The target was UPF0102 protein D6715_14085 from Calditrichota: MPGRKQKTGDWGEEVAVRYLLSKGFQILERNYRGEYGGEIDIIAREGNQVVFVEVKSGRTGAYGPPEERITRRKQRQLYKIAGQYIQEHPELKTDFRFDAVIVDGTRNRFEIRHYRNAFYL

The starting binder was an antibody Fv, numbered sequentially along each chain: VH: EVQLVQSGAEVKKPGESLKISCKGSGYTFTNYFIGWVRQMPGKGLEWMGMINPDNGHTRYSPSFQGQVTISADKSITTAYLQWSSLKASDTAMYYCARRVNALSRPYDFPWGQGTLVTVSS VL: DIVMTQTPLSSPVTLGQPASISCRSSQSVLNIIGILLLSWLQQRPGQPPRLLIYKASNRFSGVPDRFSGSGAGTDFTLKISRVEAEDVGVYYCMQDSQEPVTFGGGTKVEIK

Predicted structure:
């Protein structure tokens, strides 16, 4: 396994994946990298909609609206990476959205909050 | 089939309050922003603002900030447009519309049938 | 705010003849990944607006091929190659590249 920091991100992402699967999502990609940097943590399908998911995890419990957690700069970066994915998948004839999944706590004790359509660009 | 069904026409006097509704069906209501558009008699279209029905966050056009309240009740898949004190100049047709992400394929922009509001002494 | 300027305000047309509507934006309607977020809407008398053209030149599903959109930069055109009676109404351009969403002032197409 990679270092502690990557392992911490991996546990939160694994929780998010299991959560999304339990809600009937299909996981399409994980850790999809942008050509010019950054990544989308999870790309999933819910029915007719492809969902780009940002995962935040940890114990630092302050949880405001998604706008406060995901900066405008990060939102623009995610939008560019999503565009790259869509260009690579011309077969996708569907709606798209951006969600956030917050995993608050530790590997052994956590709560999940799922923000659908967490930001609009 | 996506449908946005608006409440019926209203005849009001200046100073009265009013709340009109837009009920969405045929899609997952919390996955899409709902916007409101004003059309004054014989005039064009004006964007008033929009709401994320999942979390209730709103964004208003500057000329409508403080003039109306946009809200939603996701438990009944309904968005609202509300005035605390109507003016004669609020006489107009009001439309709701469901937005999609600019990356969606196909792009769609469904509209409600409109609610005529008449404010006269 | 992006100002959308439409011309003409009124376009009386003989049945079967073409109509052409111009829309100029005060600034670019490209979003951050290079998509032109310029749409054309049709509002028939007594009806809500409906989408005709999206992303400058794409016909929405079910829109007759006599409708076409073109343009680049800040100048956009909607053309109706042969106007039919059902085409009577008001046409709006709309930009959705930045908030607030803004519309042109409208062009009334009518049969003379």
């Amino acid at each position: 396994m990679p270092g502690r920091k990557q392992k911490t991100g991996d546990w939160g992402e694994e929780v998010a994946v299991r959560y999304l699967l339990s809600k009937g999502f299909q996981i399409l990609e994980r850790n999809y990298r942008g050509e010019y940097g950054g990544e989308i943590d999870i790309i999933a399908r819910e029915g007719n909609q492809v969902v780009f998911v940002e995962v935040k995890s940890g114990r630092t419990g302050a949880y405001g609206p998604p706008e406060e957690r995901i900066t405008r700069r990060k939102q623009r970066q995610l939008y560019k990476i999503a565009g790259q994915y869509i260009q690579e998948h011309p077969e996708l004839k569907t709606d798209f959205r951006f969600d956030a999944v917050i995993v608050d706590g530790t590997r052994n004790r956590f709560e999940i909050r799922h923000y659908r359509n967490a930001f609009y660009l | 089939e996506v449908q946005l069904v608006q409440s019926g026409a209203e005849v009001k006097k200046p100073g009265e309050s009013l709340k009109i509704s837009c009920k969405g069906s045929g899609y997952t209501f919390t996955n899409y922003f709902i916007g409101w558009v004003r059309q004054m008699p014989g005039k064009g279209l004006e964007w008033m603002g929009m709401i994320n029905p999942d979390n209730g966050h709103t964004r208003y056009s500057p000329s409508f900030q403080g003039q109306v309240t946009i809200s939603a009740d996701k438990s009944i898949t309904t968005a609202y447009l509300q005035w605390s004190s109507l003016k004669a100049s609020d006489t107009a047709m009001y439309y709701c519309a469901r937005r999609v992400n600019a990356l969606s394929r196909p792009y769609d922009f469904p509209w409600g049938q409109g609610t005529l509001v008449t404010v006269s002494s | 705010d992006i100002v959308m300027t439409q011309t003409p305000l009124s376009s009386p047309v003989t049945l079967g003849q073409p109509a052409s509507i111009s829309c100029r934006s005060s600034q670019s309607v490209l979003n951050i990944i290079g998509i032109l977020l310029l749409s054309w809407l049709q509002q028939r008398p007594g009806q809500p607006p409906r989408l005709l053209i999206y992303k400058a030149s794409n016909r929405f599903s079910g829109v007759p091929d006599r409708f076409s959109g073109s343009g680049a930069g800040t100048d956009f055109t909607l053309k109706i190659s042969r106007v039919e009676a059902e085409d009577v109404g008001v046409y709006y351009c709309m930009q959705d590249s930045q908030e607030p969403v803004t519309f042109g002032g409208g062009t009334k197409v009518e049969i003379k």

At the starting site, the first two heavy-chain CDR loops met the target around R116, N117 and Y120. The third lay against the target strand carrying D95 and F96 and reached the helix carrying Y79, which the light chain also touched. All structures and binding effects described here came from computation rather than measurement.

## Trial 1: heavy-chain Y32N

Heavy-chain Y32 hydrogen-bonded to target Q49 and D95 and rested against D95. The Y32N variant was predicted to bind worse, so the starting design remained the running best. The asparagine could not be placed reliably, but it was probably too short to reproduce the ring's contacts.

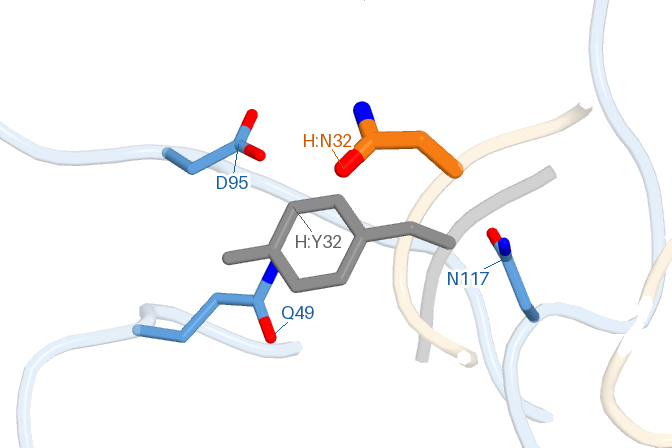
Heavy-chain Y32N near target Q49, D95 and N117, with the old side chain gray, the new one orange and target residues blue. Each close-up shows one of several predicted models, with close polar atoms joined by dashes; the text follows the consensus of the predictions, so the two can differ.

## Trial 2: heavy-chain F33W

Heavy-chain F33 lay against target N117 and Y120. By the model's reckoning, F33W gave a stronger binder, and it was carried forward. Tryptophan kept both contacts and hydrogen-bonded to the N117 backbone, while heavy-chain N52 gained a bond to the target R116 backbone. The indole likely helped by combining an aromatic face with a donor that phenylalanine lacks.

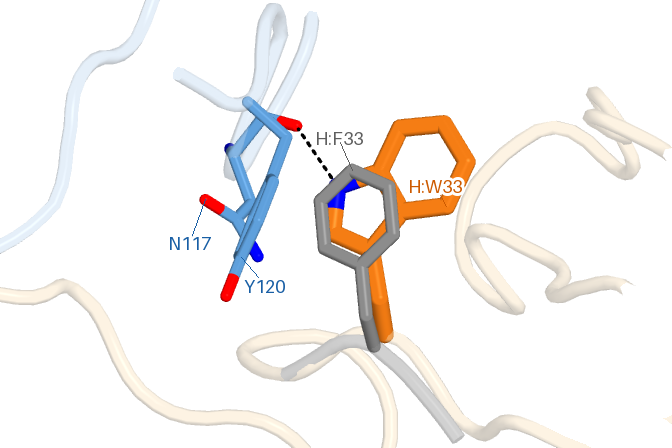
Heavy-chain F33W beside target N117 and Y120.

## Trial 3: heavy-chain N55M

Heavy-chain N55 only grazed target Y115. The prediction was that N55M strengthened binding, and it joined the running best. Methionine settled against target P66, Y115 and A118, suggesting that a flexible nonpolar side chain suited this underused patch. Elsewhere, heavy-chain R59 bonded to the target Y120 backbone, and heavy-chain L103 reached target F98.

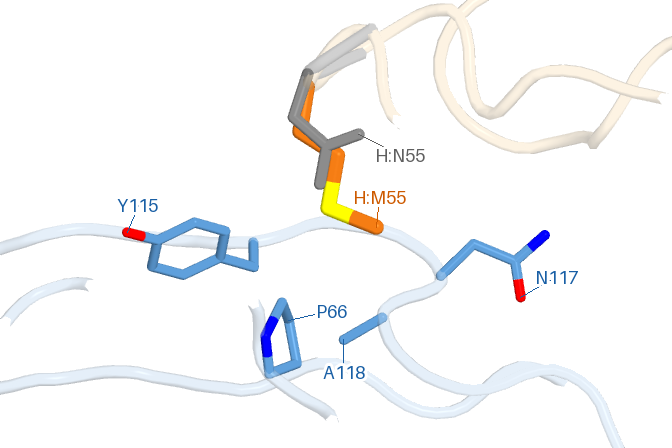
Heavy-chain N55M among target P66, Y115, N117 and A118.

## Trial 4: heavy-chain V100N

Heavy-chain V100 touched target D95, and its backbone hydrogen-bonded to target Y120. What V100N did to predicted binding was essentially nothing, so valine stayed. Asparagine kept the backbone bond and bonded to D95, but heavy-chain R105 lost bonds to target H89 and T94, among other shifts. Gains and losses may have cancelled.

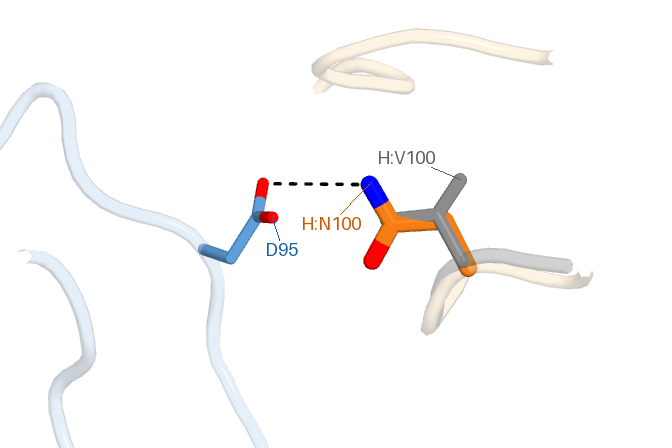
Heavy-chain V100N beside target D95.

## Trial 5: heavy-chain N31G/R105M

Heavy-chain N31 hydrogen-bonded to target Q49, R97, R116 and N117, and heavy-chain R105 to the target backbone at H89, L92 and T94. Here N31G/R105M kept modelled binding steady and was not adopted. The new residues bonded only through their backbones, glycine to target Q49 and N117, methionine to T94. The contacts did not explain why losing the side-chain bonds cost so little, and one substitution could have masked the other.

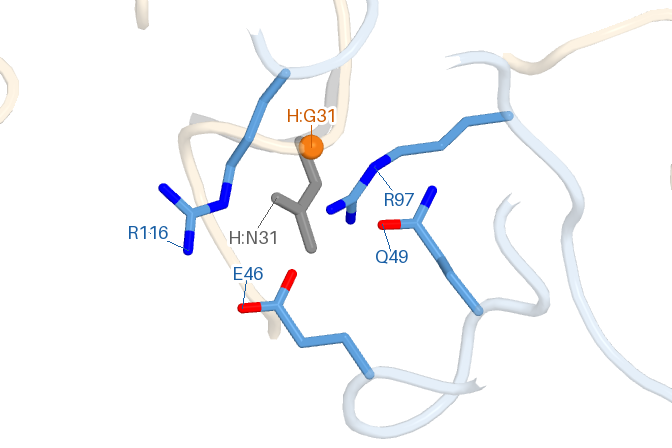
Heavy-chain N31G near target E46, Q49, R97 and R116.

## Trial 6: light-chain E99L/V101I

Neither light-chain E99 nor V101 made lasting contact with the target. The E99L/V101I variant was predicted to bind better, and both substitutions were kept. Leucine leaned on target Y120 and isoleucine brushed it, although heavy-chain R59 and V100 lost their hydrogen bonds to that residue. More nonpolar surroundings probably suited the tyrosine ring, but neither substitution could be credited separately.

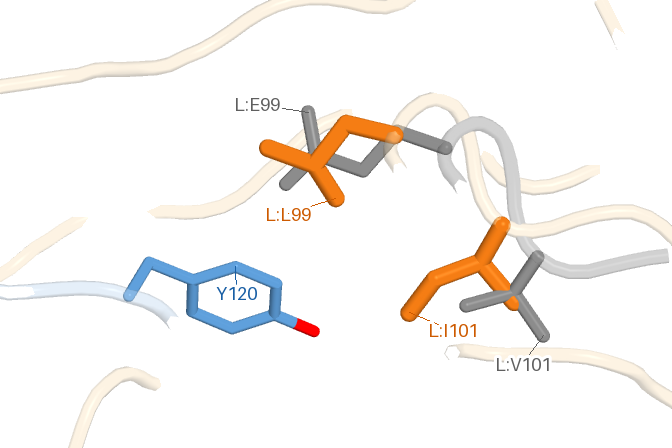
Light-chain E99L/V101I beside target Y120.

## Trial 7: heavy-chain W33F/D54S

Heavy-chain W33 bonded to the target N117 backbone and touched Y120, while heavy-chain D54 lay against target R116 and bonded to its backbone. By the model's reckoning, W33F/D54S was a weaker binder than the running best, and it was dropped. Serine preserved the R116 contacts, whereas phenylalanine still touched N117 and Y120 but lost the hydrogen bond. Other contacts around Y120 also shifted. Given trial 2, removing tryptophan was the likelier cause.

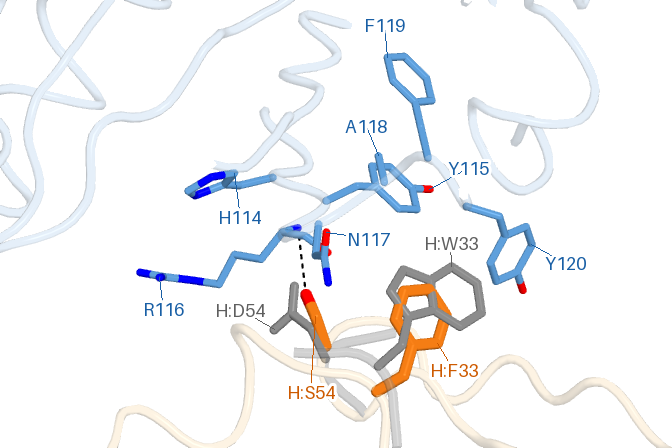
Heavy-chain W33F/D54S along target H114 through Y120.

## Trial 8: heavy-chain D54L

Heavy-chain D54, with its bond to the target R116 backbone, was next changed alone. The prediction was that D54L weakened binding greatly, so aspartate remained. No dependable position emerged for leucine. Plausibly, a bulkier side chain unable to hydrogen-bond was a poor match for this stretch of polar backbone.

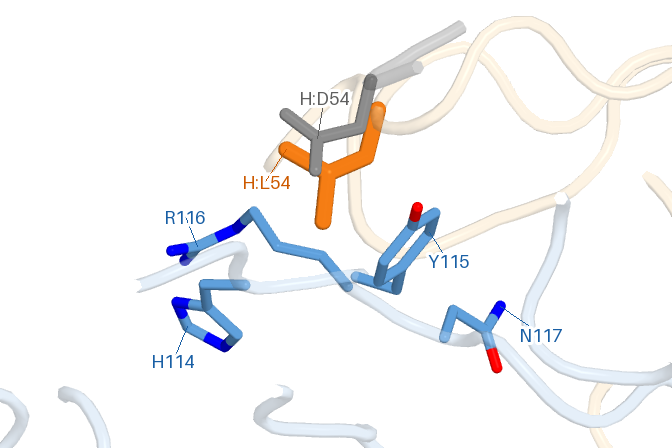
Heavy-chain D54L, laid onto the earlier design's pose, near target H114, Y115, R116 and N117.

## Trial 9: heavy-chain W33I

Heavy-chain W33 spanned target N117 and Y120. What W33I did to computed binding was reduce it sharply, and tryptophan stayed. Isoleucine touched Y120 but made no bond to N117, and both heavy-chain R99 and light-chain L99 lost their Y120 contacts. The broad indole may therefore have supported its neighbours as well.

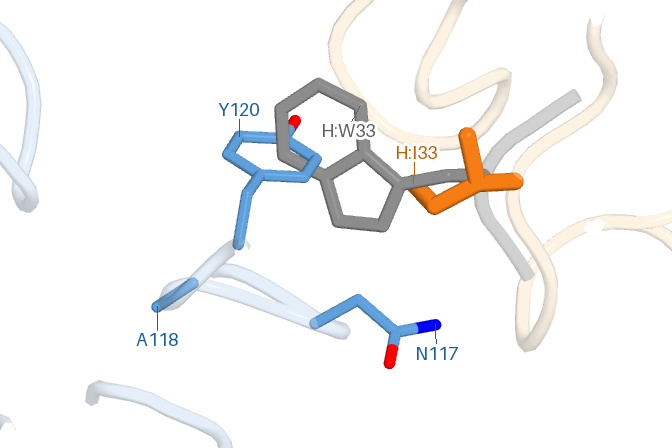
Heavy-chain W33I near target N117, A118 and Y120.

## Trial 10: heavy-chain D54S

Heavy-chain D54, still against target R116, became serine, this time with heavy-chain W33 intact. Here D54S kept predicted binding steady, leaving the running best unchanged. Serine retained the R116 contacts and added a bond to the target H114 backbone. This position apparently needed a small hydrogen-bonding group more than a negative charge, which also pointed to W33F as the liability in trial 7.

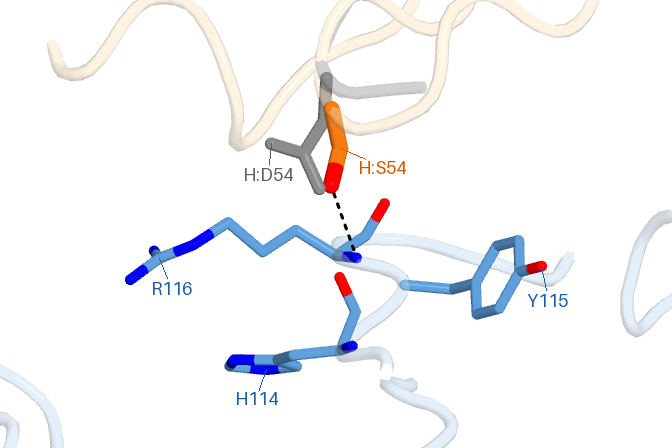
Heavy-chain D54S beside target H114, Y115 and R116.

## Trial 11: heavy-chain S104N

Heavy-chain S104 sat against target D95 and hydrogen-bonded to the F96 backbone. The S104N variant was predicted to bind far worse and was discarded. Asparagine made the same contacts, so these did not explain the loss. One possibility was that its larger amide fitted against the strand only with strain.

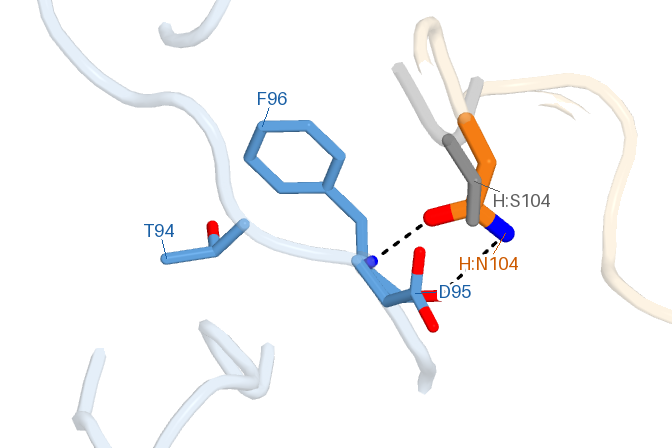
Heavy-chain S104N beside target T94, D95 and F96.

## Trial 12: heavy-chain R105L

The side chain of heavy-chain R105 hydrogen-bonded to the target backbone at H89 and L92. By the model's reckoning, R105L gave a weaker binder, so arginine stayed. Leucine kept only the backbone-to-backbone bond with target T94. Methionine had lost the same bonds in trial 5 without a net penalty, so either leucine's branched shape mattered or heavy-chain N31G had compensated there.

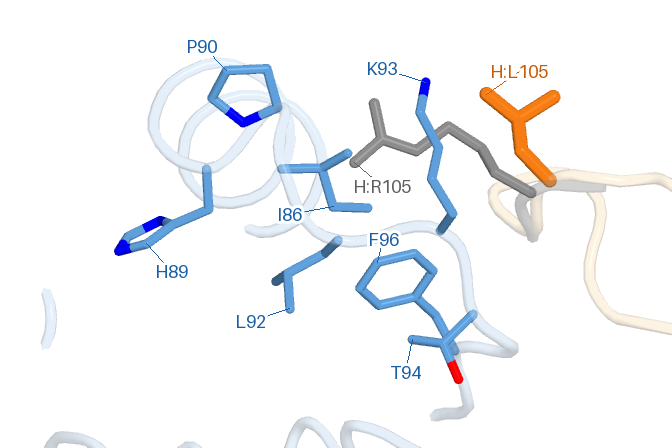
Heavy-chain R105L near target I86, H89, L92 and T94.

## Trial 13: heavy-chain R99F

Heavy-chain R99 hydrogen-bonded to target Y120. The prediction was that R99F weakened binding, and it was not kept. Phenylalanine scarcely reached Y120, so it seemingly gave up a polar contact without gaining useful ring stacking.

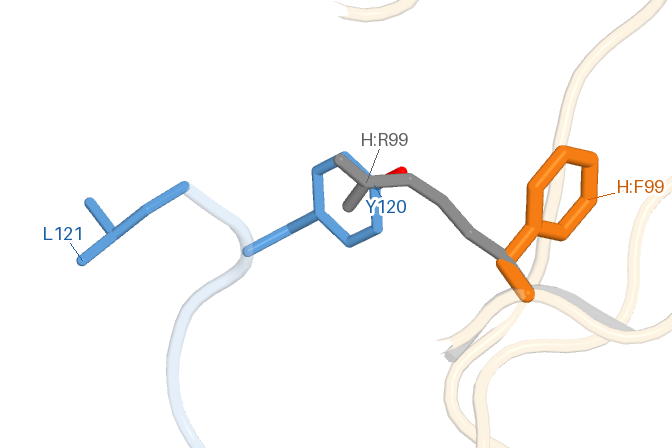
Heavy-chain R99F near target Y120 and L121.

## Trial 14: heavy-chain A102N

Heavy-chain A102 made only glancing contact with target Y79 and L121. What A102N did to predicted binding was improve it, and the variant became the running best. Asparagine lay against Y79 and hydrogen-bonded to it, probably benefiting from reach and polarity that alanine lacked. Among nearby changes, heavy-chain R105 bonded to the target I86 backbone, while light-chain I33 lost contact with target Y79.

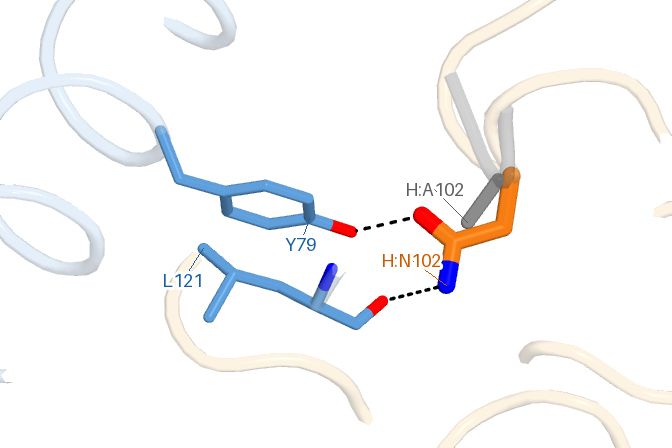
Heavy-chain A102N beside target Y79 and L121.

## What the predictions favored

The overall best design carried heavy-chain F33W/N55M/A102N and light-chain E99L/V101I, and it was predicted to bind far better than the start.

Its sequence was: VH: EVQLVQSGAEVKKPGESLKISCKGSGYTFTNYWIGWVRQMPGKGLEWMGMINPDMGHTRYSPSFQGQVTISADKSITTAYLQWSSLKASDTAMYYCARRVNNLSRPYDFPWGQGTLVTVSS VL: DIVMTQTPLSSPVTLGQPASISCRSSQSVLNIIGILLLSWLQQRPGQPPRLLIYKASNRFSGVPDRFSGSGAGTDFTLKISRVEAEDVGVYYCMQDSQLPITFGGGTKVEIK

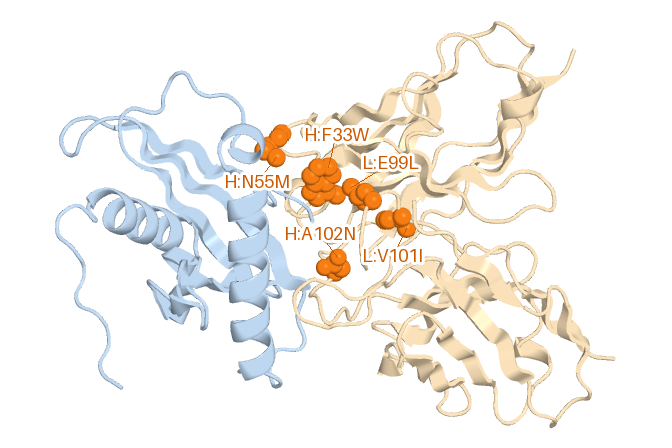
The whole final complex, with the target pale blue, the binder pale orange and side chains that differ from the start as orange spheres.

Along target Y115 to Y120, the predictions favored hydrogen bonds to the backbone and nonpolar cover for the rings. That meant tryptophan at heavy-chain 33, a small polar aspartate or serine at heavy-chain 54, methionine at heavy-chain 55, and the light-chain L99 and I101 pair. Arginine was preferred to phenylalanine at heavy-chain 99, although its bond to target Y120 was absent from the final model.

Around target D95 and F96, they favored tyrosine at heavy-chain 32 and a compact serine at heavy-chain 104, with heavy-chain R105 reaching the nearby target backbone. At target Y79, they favored a hydrogen-bonding asparagine at heavy-chain 102.

The substitutions most clearly to avoid were heavy-chain W33I, D54L and S104N, followed by Y32N, R99F and R105L. Predicted gains came from extending an existing contact or engaging positions that had hardly touched the target, while a new hydrogen bond alone did not guarantee one.